Target, an HTH MarR-type domain-containing protein from Aureimonas: MPHLSKLTPIHIRALVRLDDGHGHMDSVGQEAERLSDAVLVACYELSRMGLVEASSGWRGTVWFRLTARGRTIREVGRT

Starting design, a 72-residue minibinder: MEEKLTREEIKILIKLYIQFLEEEIEDGLSSAKILDIASDLYEAAYDLEKNYGDDVDPAYKALERIHEKAQA

Folding the sequences together gives this model.
């Protein structure tokens, strides 16, 4: 279980940036090239924590999207 | 199956999200998105107070400032 105390506001920015309003099965996430350097670093850190996952996309592009746990953290307060 | 957040995790996240909203400039976050997130945090803070008796007044005050700024 990753310790959330390691998170900073840039990690929250990444979680919000990756939230496309879809459930996990329908989410495509964001292409790494479209992310700022700071958000990109945060995405890799979140991936190591199990909150974000990376995948290969069209023509070898890298994409990030929220995992189920990442969505739980992004949606804090929702019912 | 949904993953459940602990009391401590919710407290950490509320604080982090508030810090994020105060620093939101670089993401170009719309006022509507800011207010949506703030509304979720109000509900989370209310649940902490109701379920555990936590002092949530600092969170409420910060969210009030964010709410006013987003409507300006």
């Amino acid at each position: 279980m990753p310790h959330l105390s390691k998170l900073t506001p840039i990690h929250i920015r990444a979680l919000v940036r990756l939230d496309d309003g879809h459930g996990h099965m329908d989410s495509v996430g964001q292409e790494a090239e479209r992310l700022s350097d700071a958000v990109l670093v945060a995405c890799y850190e979140l991936s190591r924590m199990g909150l974000v996952e990376a995948s290969s996309g069209w023509r070898g592009t890298v994409w990030f999207r929220l995992t189920a746990r990442g969505r739980t953290i992004r949606e804090v307060g929702r019912t | 199956m949904e993953e459940k957040l602990t009391r401590e995790e919710i407290k950490i996240l509320i604080k982090l999200y508030i810090q994020f909203l105060e620093e939101e400039i670089e993401d170009g976050l719309s006022s509507a998105k800011i207010l949506d997130i703030a509304s979720d945090l109000y509900e989370a803070a209310y649940d902490l107070e109701k379920n555990y008796g936590d002092d949530v007044d600092p969170a409420y005050k910060a969210l009030e400032r964010i709410h006013e700024k987003a409507q300006a």

The site comprised two stretches of the target, Leu4 to Val16 and Arg69 to Thr79, where hydrophobic side chains lay among several arginines. The binder met it mainly with helix 1, along with the preceding loop and part of helix 2. All structures and effects described here were predicted, and none came from binding measurements. Each trial changed binder residues in the parent, the best design up to that point.

## Trial 1: Ile12Val, Asp40Gly

Ile12Val with Asp40Gly left predicted binding about the same, and the parent was retained. In helix 1, the shorter valine still touched target Leu4 but no longer Ser5. In helix 2, glycine gave up a salt bridge to target Arg78. New contacts elsewhere, including binder Leu41 against target Gly77, may have compensated.

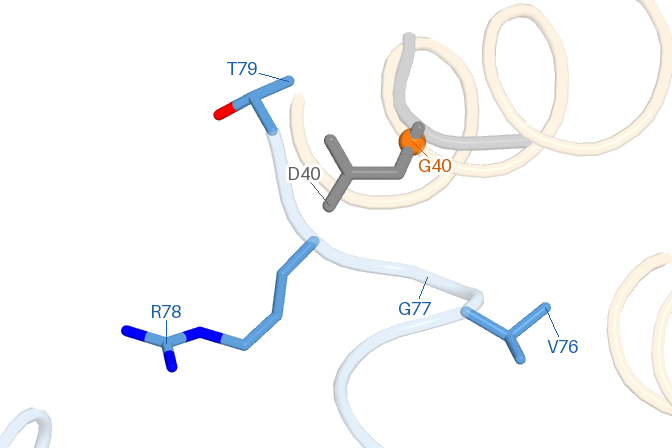
Asp40Gly beside target Val76 to Thr79, with the old side chain in gray, the new residue in orange and target residues in blue. Throughout, dashed lines are the polar contacts of just the one model drawn; the text follows the consensus of the predictions, so the two can differ.

## Trial 2: Leu5Lys, Leu16Phe

Together, Leu5Lys and Leu16Phe were predicted to weaken binding greatly and were dropped. Loop residue Leu5 had rested on target Thr72 and Val76, and Leu16 in helix 1 on target Leu7, Thr8 and Ile12. The variant could not be placed reliably, so a misplaced charge or an oversized ring were only possible explanations.

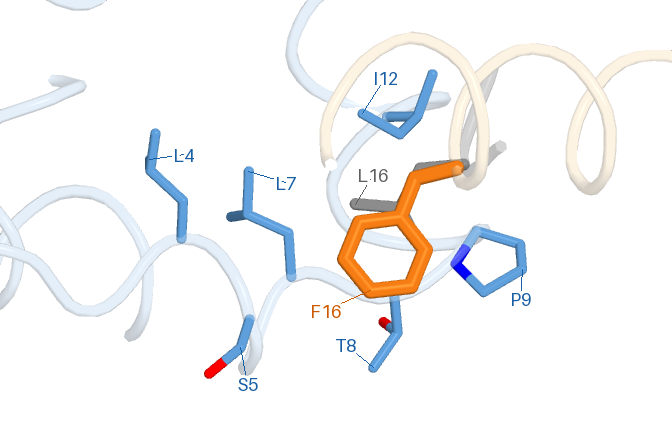
Leu16Phe with target Leu7, Thr8, Pro9 and Ile12.

## Trial 3: Ile37Glu

Ile37Glu made little difference to the modelled interaction and was not kept. This helix 2 position exchanged hydrophobic contact with target Val16 for a salt bridge to Arg74. Meanwhile binder Asp40 lost its bridge to target Arg78 and binder Tyr17 lost some packing, so gains and losses may have cancelled.

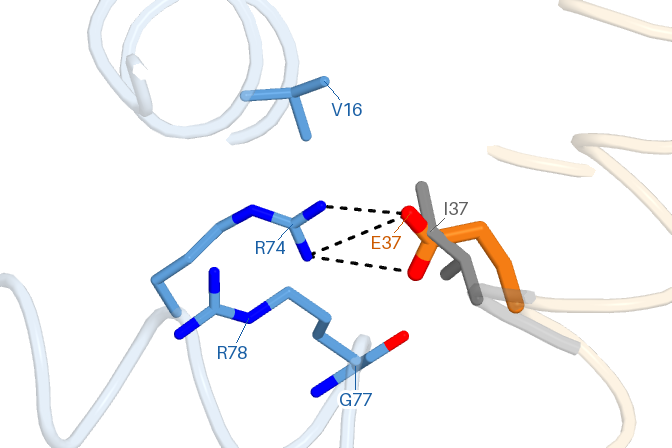
Ile37Glu with target Val16, Arg74, Gly77 and Arg78.

## Trial 4: Leu13Phe, Asp27Asn, Lys33Ile

With Leu13Phe, Asp27Asn and Lys33Ile, predicted binding was weaker, so the parent stayed. In helix 1, Phe13 reached target Leu7 but lost Val76, and neutral Asn27 gave up a salt bridge to target Arg13. Ile33 removed a positive charge on helix 2 near target Arg74, but any relief from repulsion was apparently outweighed.

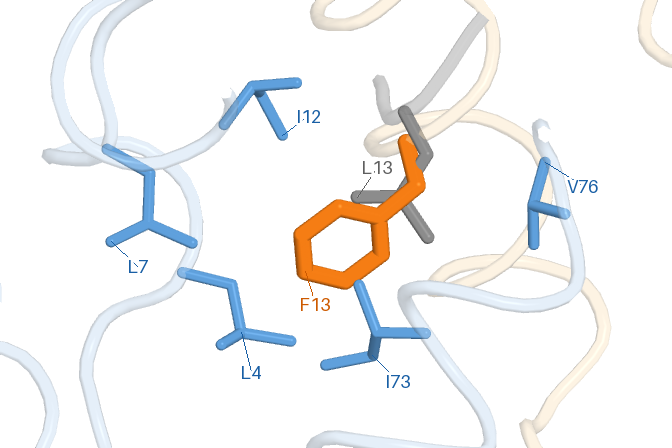
Leu13Phe among target Leu4, Leu7, Ile12, Ile73 and Val76.

## Trial 5: Glu3Arg, Glu9Tyr, Asp27His

The design carrying Glu3Arg, Glu9Tyr and Asp27His was much less likely to bind, by the model, and was discarded. In the parent, Glu3 in the loop and Glu9 in helix 1 paired with target Arg69, and Asp27 with target Arg13. No dependable complex emerged; removing these acids plausibly spoiled the charge match with the site.

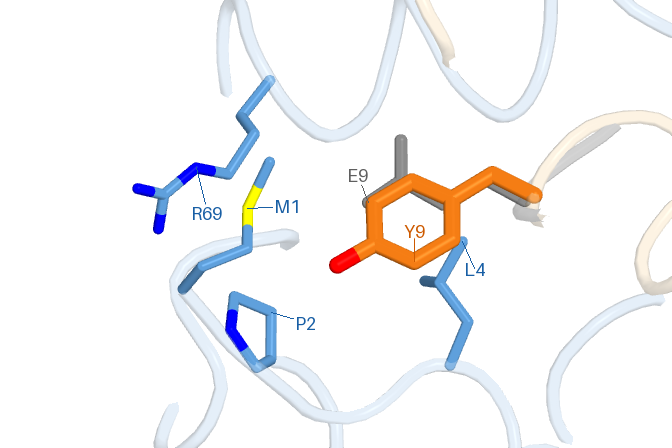
Glu9Tyr near target Met1, Pro2, Leu4 and Arg69.

## Trial 6: Glu3Asp, Phe20Tyr, Glu23Asp

Glu3Asp, Phe20Tyr and Glu23Asp were together predicted to strengthen binding, giving a new parent. Tyr20 in helix 1 kept the ring's contacts with target Ile12, Arg13 and Val16 and added Pro9. The shorter acids drew back, Asp3 losing the salt bridge to target Arg69 and Asp23 only grazing target Pro9. The tyrosine's wider contact may have helped, but it was not tested alone.

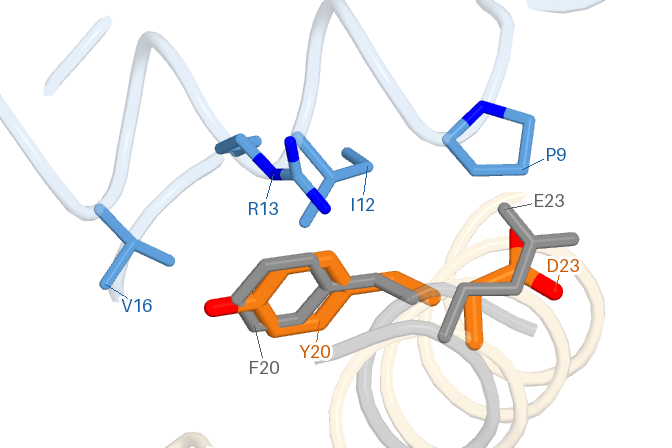
Phe20Tyr and Glu23Asp with target Pro9, Ile12, Arg13 and Val16.

## Trial 7: Leu16Arg, Asp40Ala

The modelled interaction got stronger with Leu16Arg and Asp40Ala, and both were carried forward. Like leucine, Arg16 lay against target Leu7 and Ile12, but it also hydrogen-bonded to the backbone of target Ser5 and Leu7. Ala40 traded the salt bridge with target Arg78 for packing along Gly77 to Thr79. Either change, or both, could have supplied the gain.

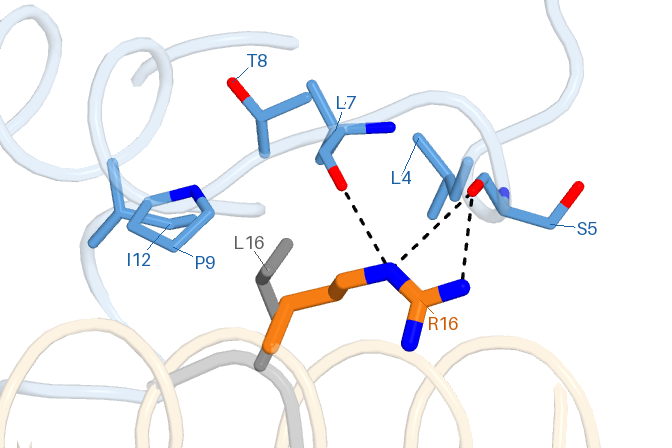
Leu16Arg beside target Ser5, Leu7, Pro9 and Ile12.

## Trial 8: Glu9Gly

Glu9Gly alone made predicted binding far weaker and was rejected. The glutamate had touched target Leu4 and paired with Arg69. Glycine has no side chain for either role and tends to destabilize helices, which may explain why the variant had no well-defined bound position.

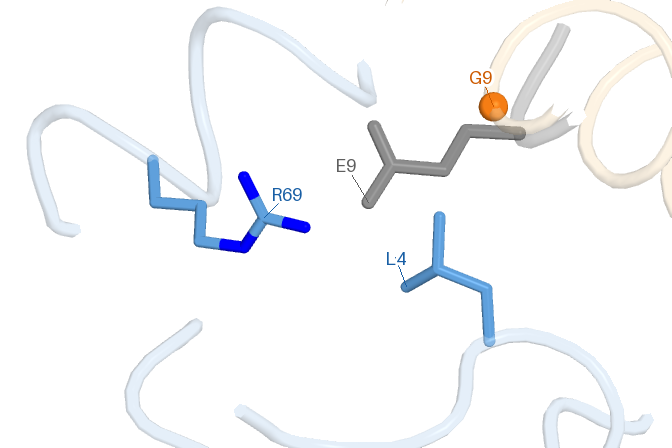
Glu9Gly laid onto the parent's pose, with target Leu4 and Arg69.

## Trial 9: Leu41Phe

The Leu41Phe variant was predicted to bind much more weakly and was set aside. Leu41 in helix 2 had sat against target Val76. A rigid, larger ring may not have fitted there, although the variant's placement was too uncertain to show this.

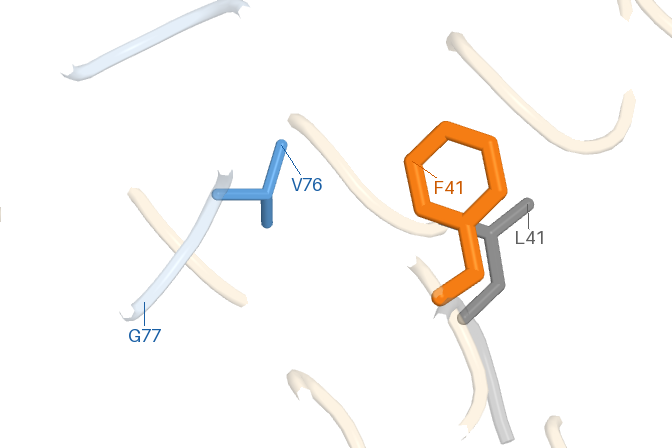
Leu41Phe next to target Val76 and Gly77.

## Trial 10: Arg16Tyr, Tyr20Phe, Ile37Arg

Combining Arg16Tyr, Tyr20Phe and Ile37Arg made the modelled interaction far weaker, and none was kept. The changes removed the arginine that bonded to the target backbone, took the hydroxyl off position 20, and put a positive charge where Ile37 had skimmed target Val16 and Gly77. No reliable structure resulted, and their effects could not be separated.

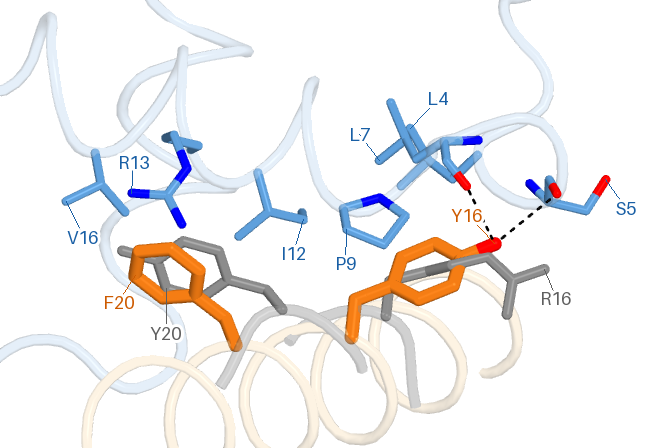
Arg16Tyr and Tyr20Phe with target Ser5, Leu7, Pro9, Ile12, Arg13 and Val16.

## Trial 11: Glu9Lys, Ile37Leu

Glu9Lys with Ile37Leu left the design much less likely to bind, by the model, so the parent stood. Lysine reversed the charge that had paired with target Arg69, whereas leucine was a conservative swap at a marginal contact. Repulsion at position 9 seemed the likelier cause, though there was no trustworthy complex to inspect.

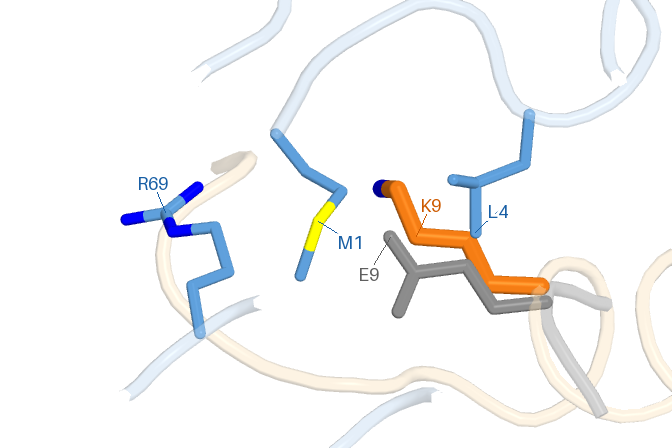
Glu9Lys with target Met1, Leu4 and Arg69.

## Trial 12: Ala44Lys

With Ala44Lys the design was predicted to bind more tightly, and it became the parent. Alanine at this helix 2 position had made no consistent contact. Lysine lay against target Val76 and hydrogen-bonded to the backbone of Arg78, suggesting that a long chain ending in a donor suited the target's tail.

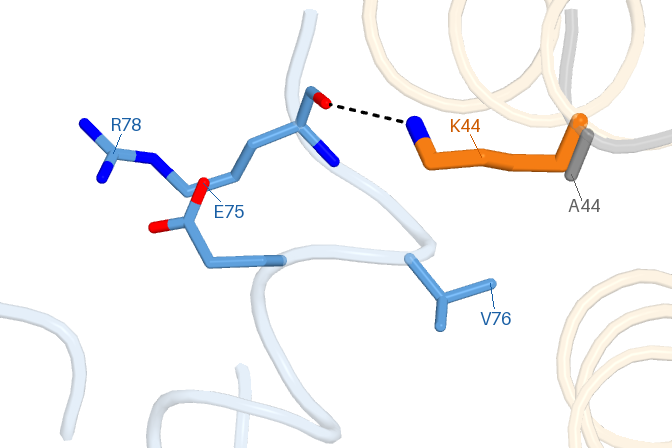
Ala44Lys beside target Glu75, Val76 and Arg78.

## Trial 13: Arg16Tyr, Glu24Gln

Predicted binding was far weaker after Arg16Tyr and Glu24Gln, and both were dropped. Tyr16 kept the hydrogen bond to the target backbone at Ser5 but not at Leu7. Further along helix 1, Gln24 lost the glutamate's salt bridge to target Arg13. Binder Ile12 also came away from target Leu4, and any of these losses could have contributed.

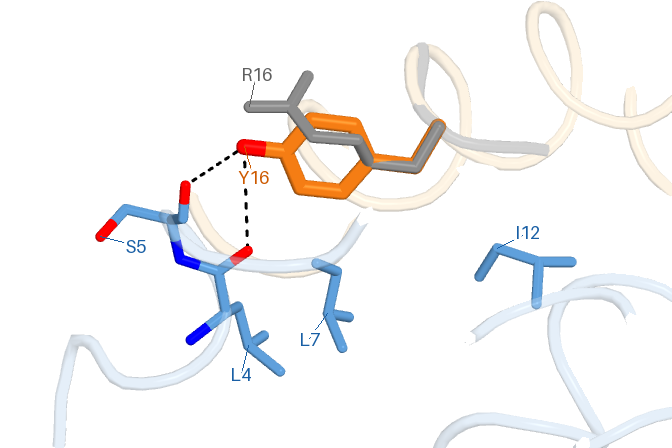
Arg16Tyr with target Leu4, Ser5, Leu7 and Ile12.

## Trial 14: Ser39Asn, Ala40Phe

Ser39Asn plus Ala40Phe was predicted to weaken binding sharply and was not adopted. Position 39 lost only a faint contact with target Thr79. Phe40 added target Val76 to alanine's contacts, but binder Lys44 lost its hydrogen bond to target Arg78. The ring may have crowded the tail.

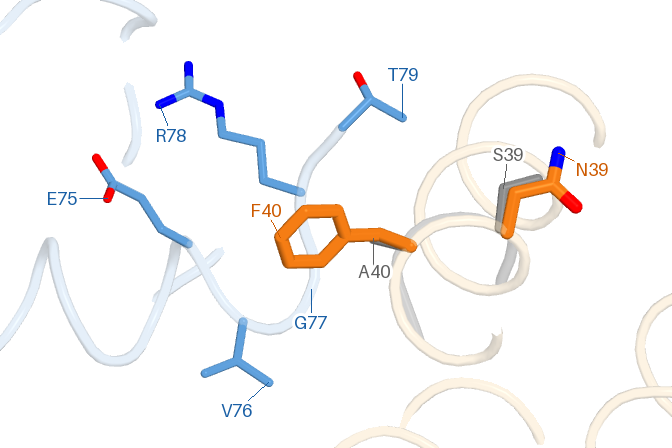
Ala40Phe and Ser39Asn along target Glu75 to Thr79.

## Trial 15: Glu9Asp

Glu9Asp left predicted binding essentially unchanged, and the parent kept its glutamate. Aspartate still touched target Leu4 but lost contact with Met1 and the salt bridge to Arg69, while binder Leu5 picked up target Met1. The bridge itself thus appeared dispensable when the negative charge and some packing remained.

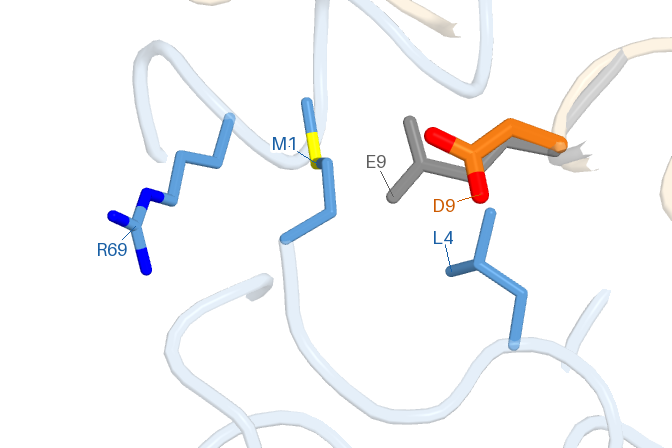
Glu9Asp near target Met1, Leu4 and Arg69.

## Trial 16: Glu43Ser

The modelled interaction was about as strong with Glu43Ser, which was not carried forward. The glutamate in helix 2 had only brushed target Thr79, and serine made no lasting contact, so there was probably little to lose.

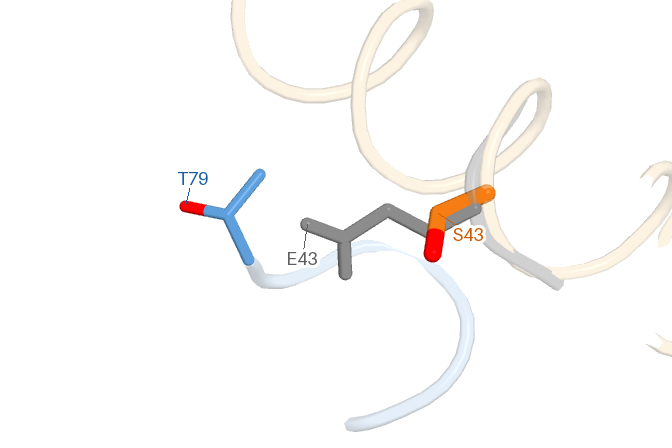
Glu43Ser with target Thr79.

## Trial 17: Asp23Met

Asp23Met made predicted binding stronger and was kept. Where aspartate had scarcely reached target Pro9, methionine settled against Pro9, Ile10 and Arg13. This flexible, nonpolar cover apparently outweighed losses at binder Arg16, which gave up its hydrogen bond to target Leu7 and its contact with target Ile12.

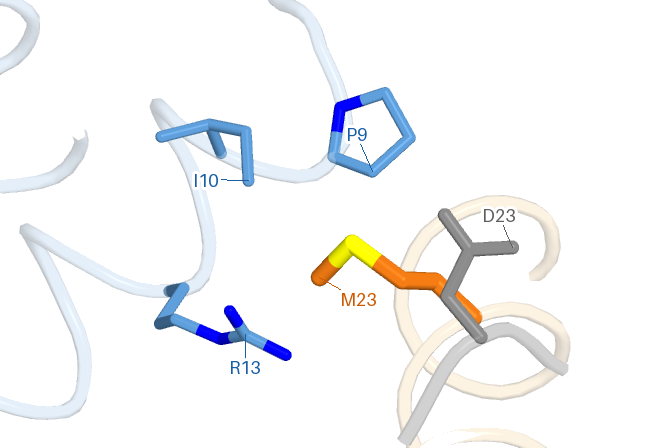
Asp23Met beside target Pro9, Ile10 and Arg13.

## Trial 18: Ala40Asn

The Ala40Asn variant was predicted to bind more weakly, so alanine stayed. Asparagine hydrogen-bonded to the backbone of target Glu75, Val76 and Arg78 but lost the packing against Thr79, and binder Lys44 lost its bond to target Arg78. The new bonds may have competed with the lysine or failed to repay the cost of burying an amide.

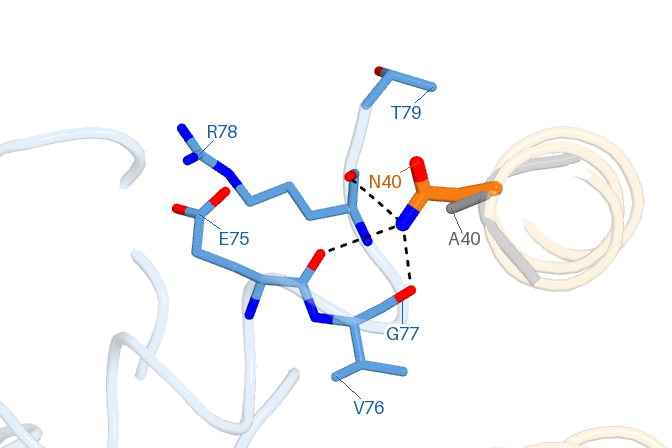
Ala40Asn along target Glu75 to Thr79.

## The final design and what the target wants

The best design came from trial 17: MEDKLTREEIKILIKRYIQYLEMEIEDGLSSAKILDIASALYEKAYDLEKNYGDDVDPAYKALERIHEKAQA

It differed from the start by Glu3Asp, Leu16Arg, Phe20Tyr, Glu23Met, Asp40Ala and Ala44Lys. Its predicted binding was far stronger, and its interface was modelled with confidence.

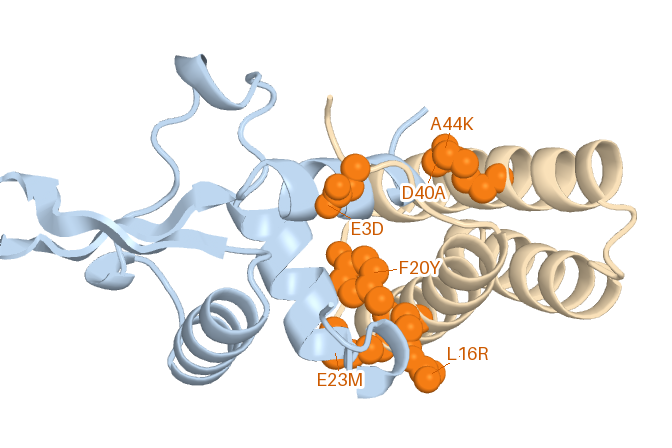
The final complex, with the target in pale blue, the binder in pale orange and side chains that differ from the start as orange spheres.

The predictions favored a largely hydrophobic face on helix 1: Leu13 against target Leu4, Ile73 and Val76, Tyr20 over target Pro9, Ile12, Arg13 and Val16, and methionine rather than aspartate at 23. Binder Tyr17, never varied, combined packing with hydrogen bonds to the backbone of target Ile73 and Arg74. Acids at binder positions 9, 24 and 27 matched target Arg69 and Arg13, with the clearest support at 9, where either acid served.

Long donors that reached the target backbone were also favored, namely Lys44 and, less certainly, Arg16. Against the target's tail, the model preferred compact Ala40 and aliphatic Leu41. It disfavored losing the acid at 9, asparagine at 40 and phenylalanine at 41. Aromatic rings at 13, 16 or 40 also accompanied weaker predicted binding, though always alongside other changes.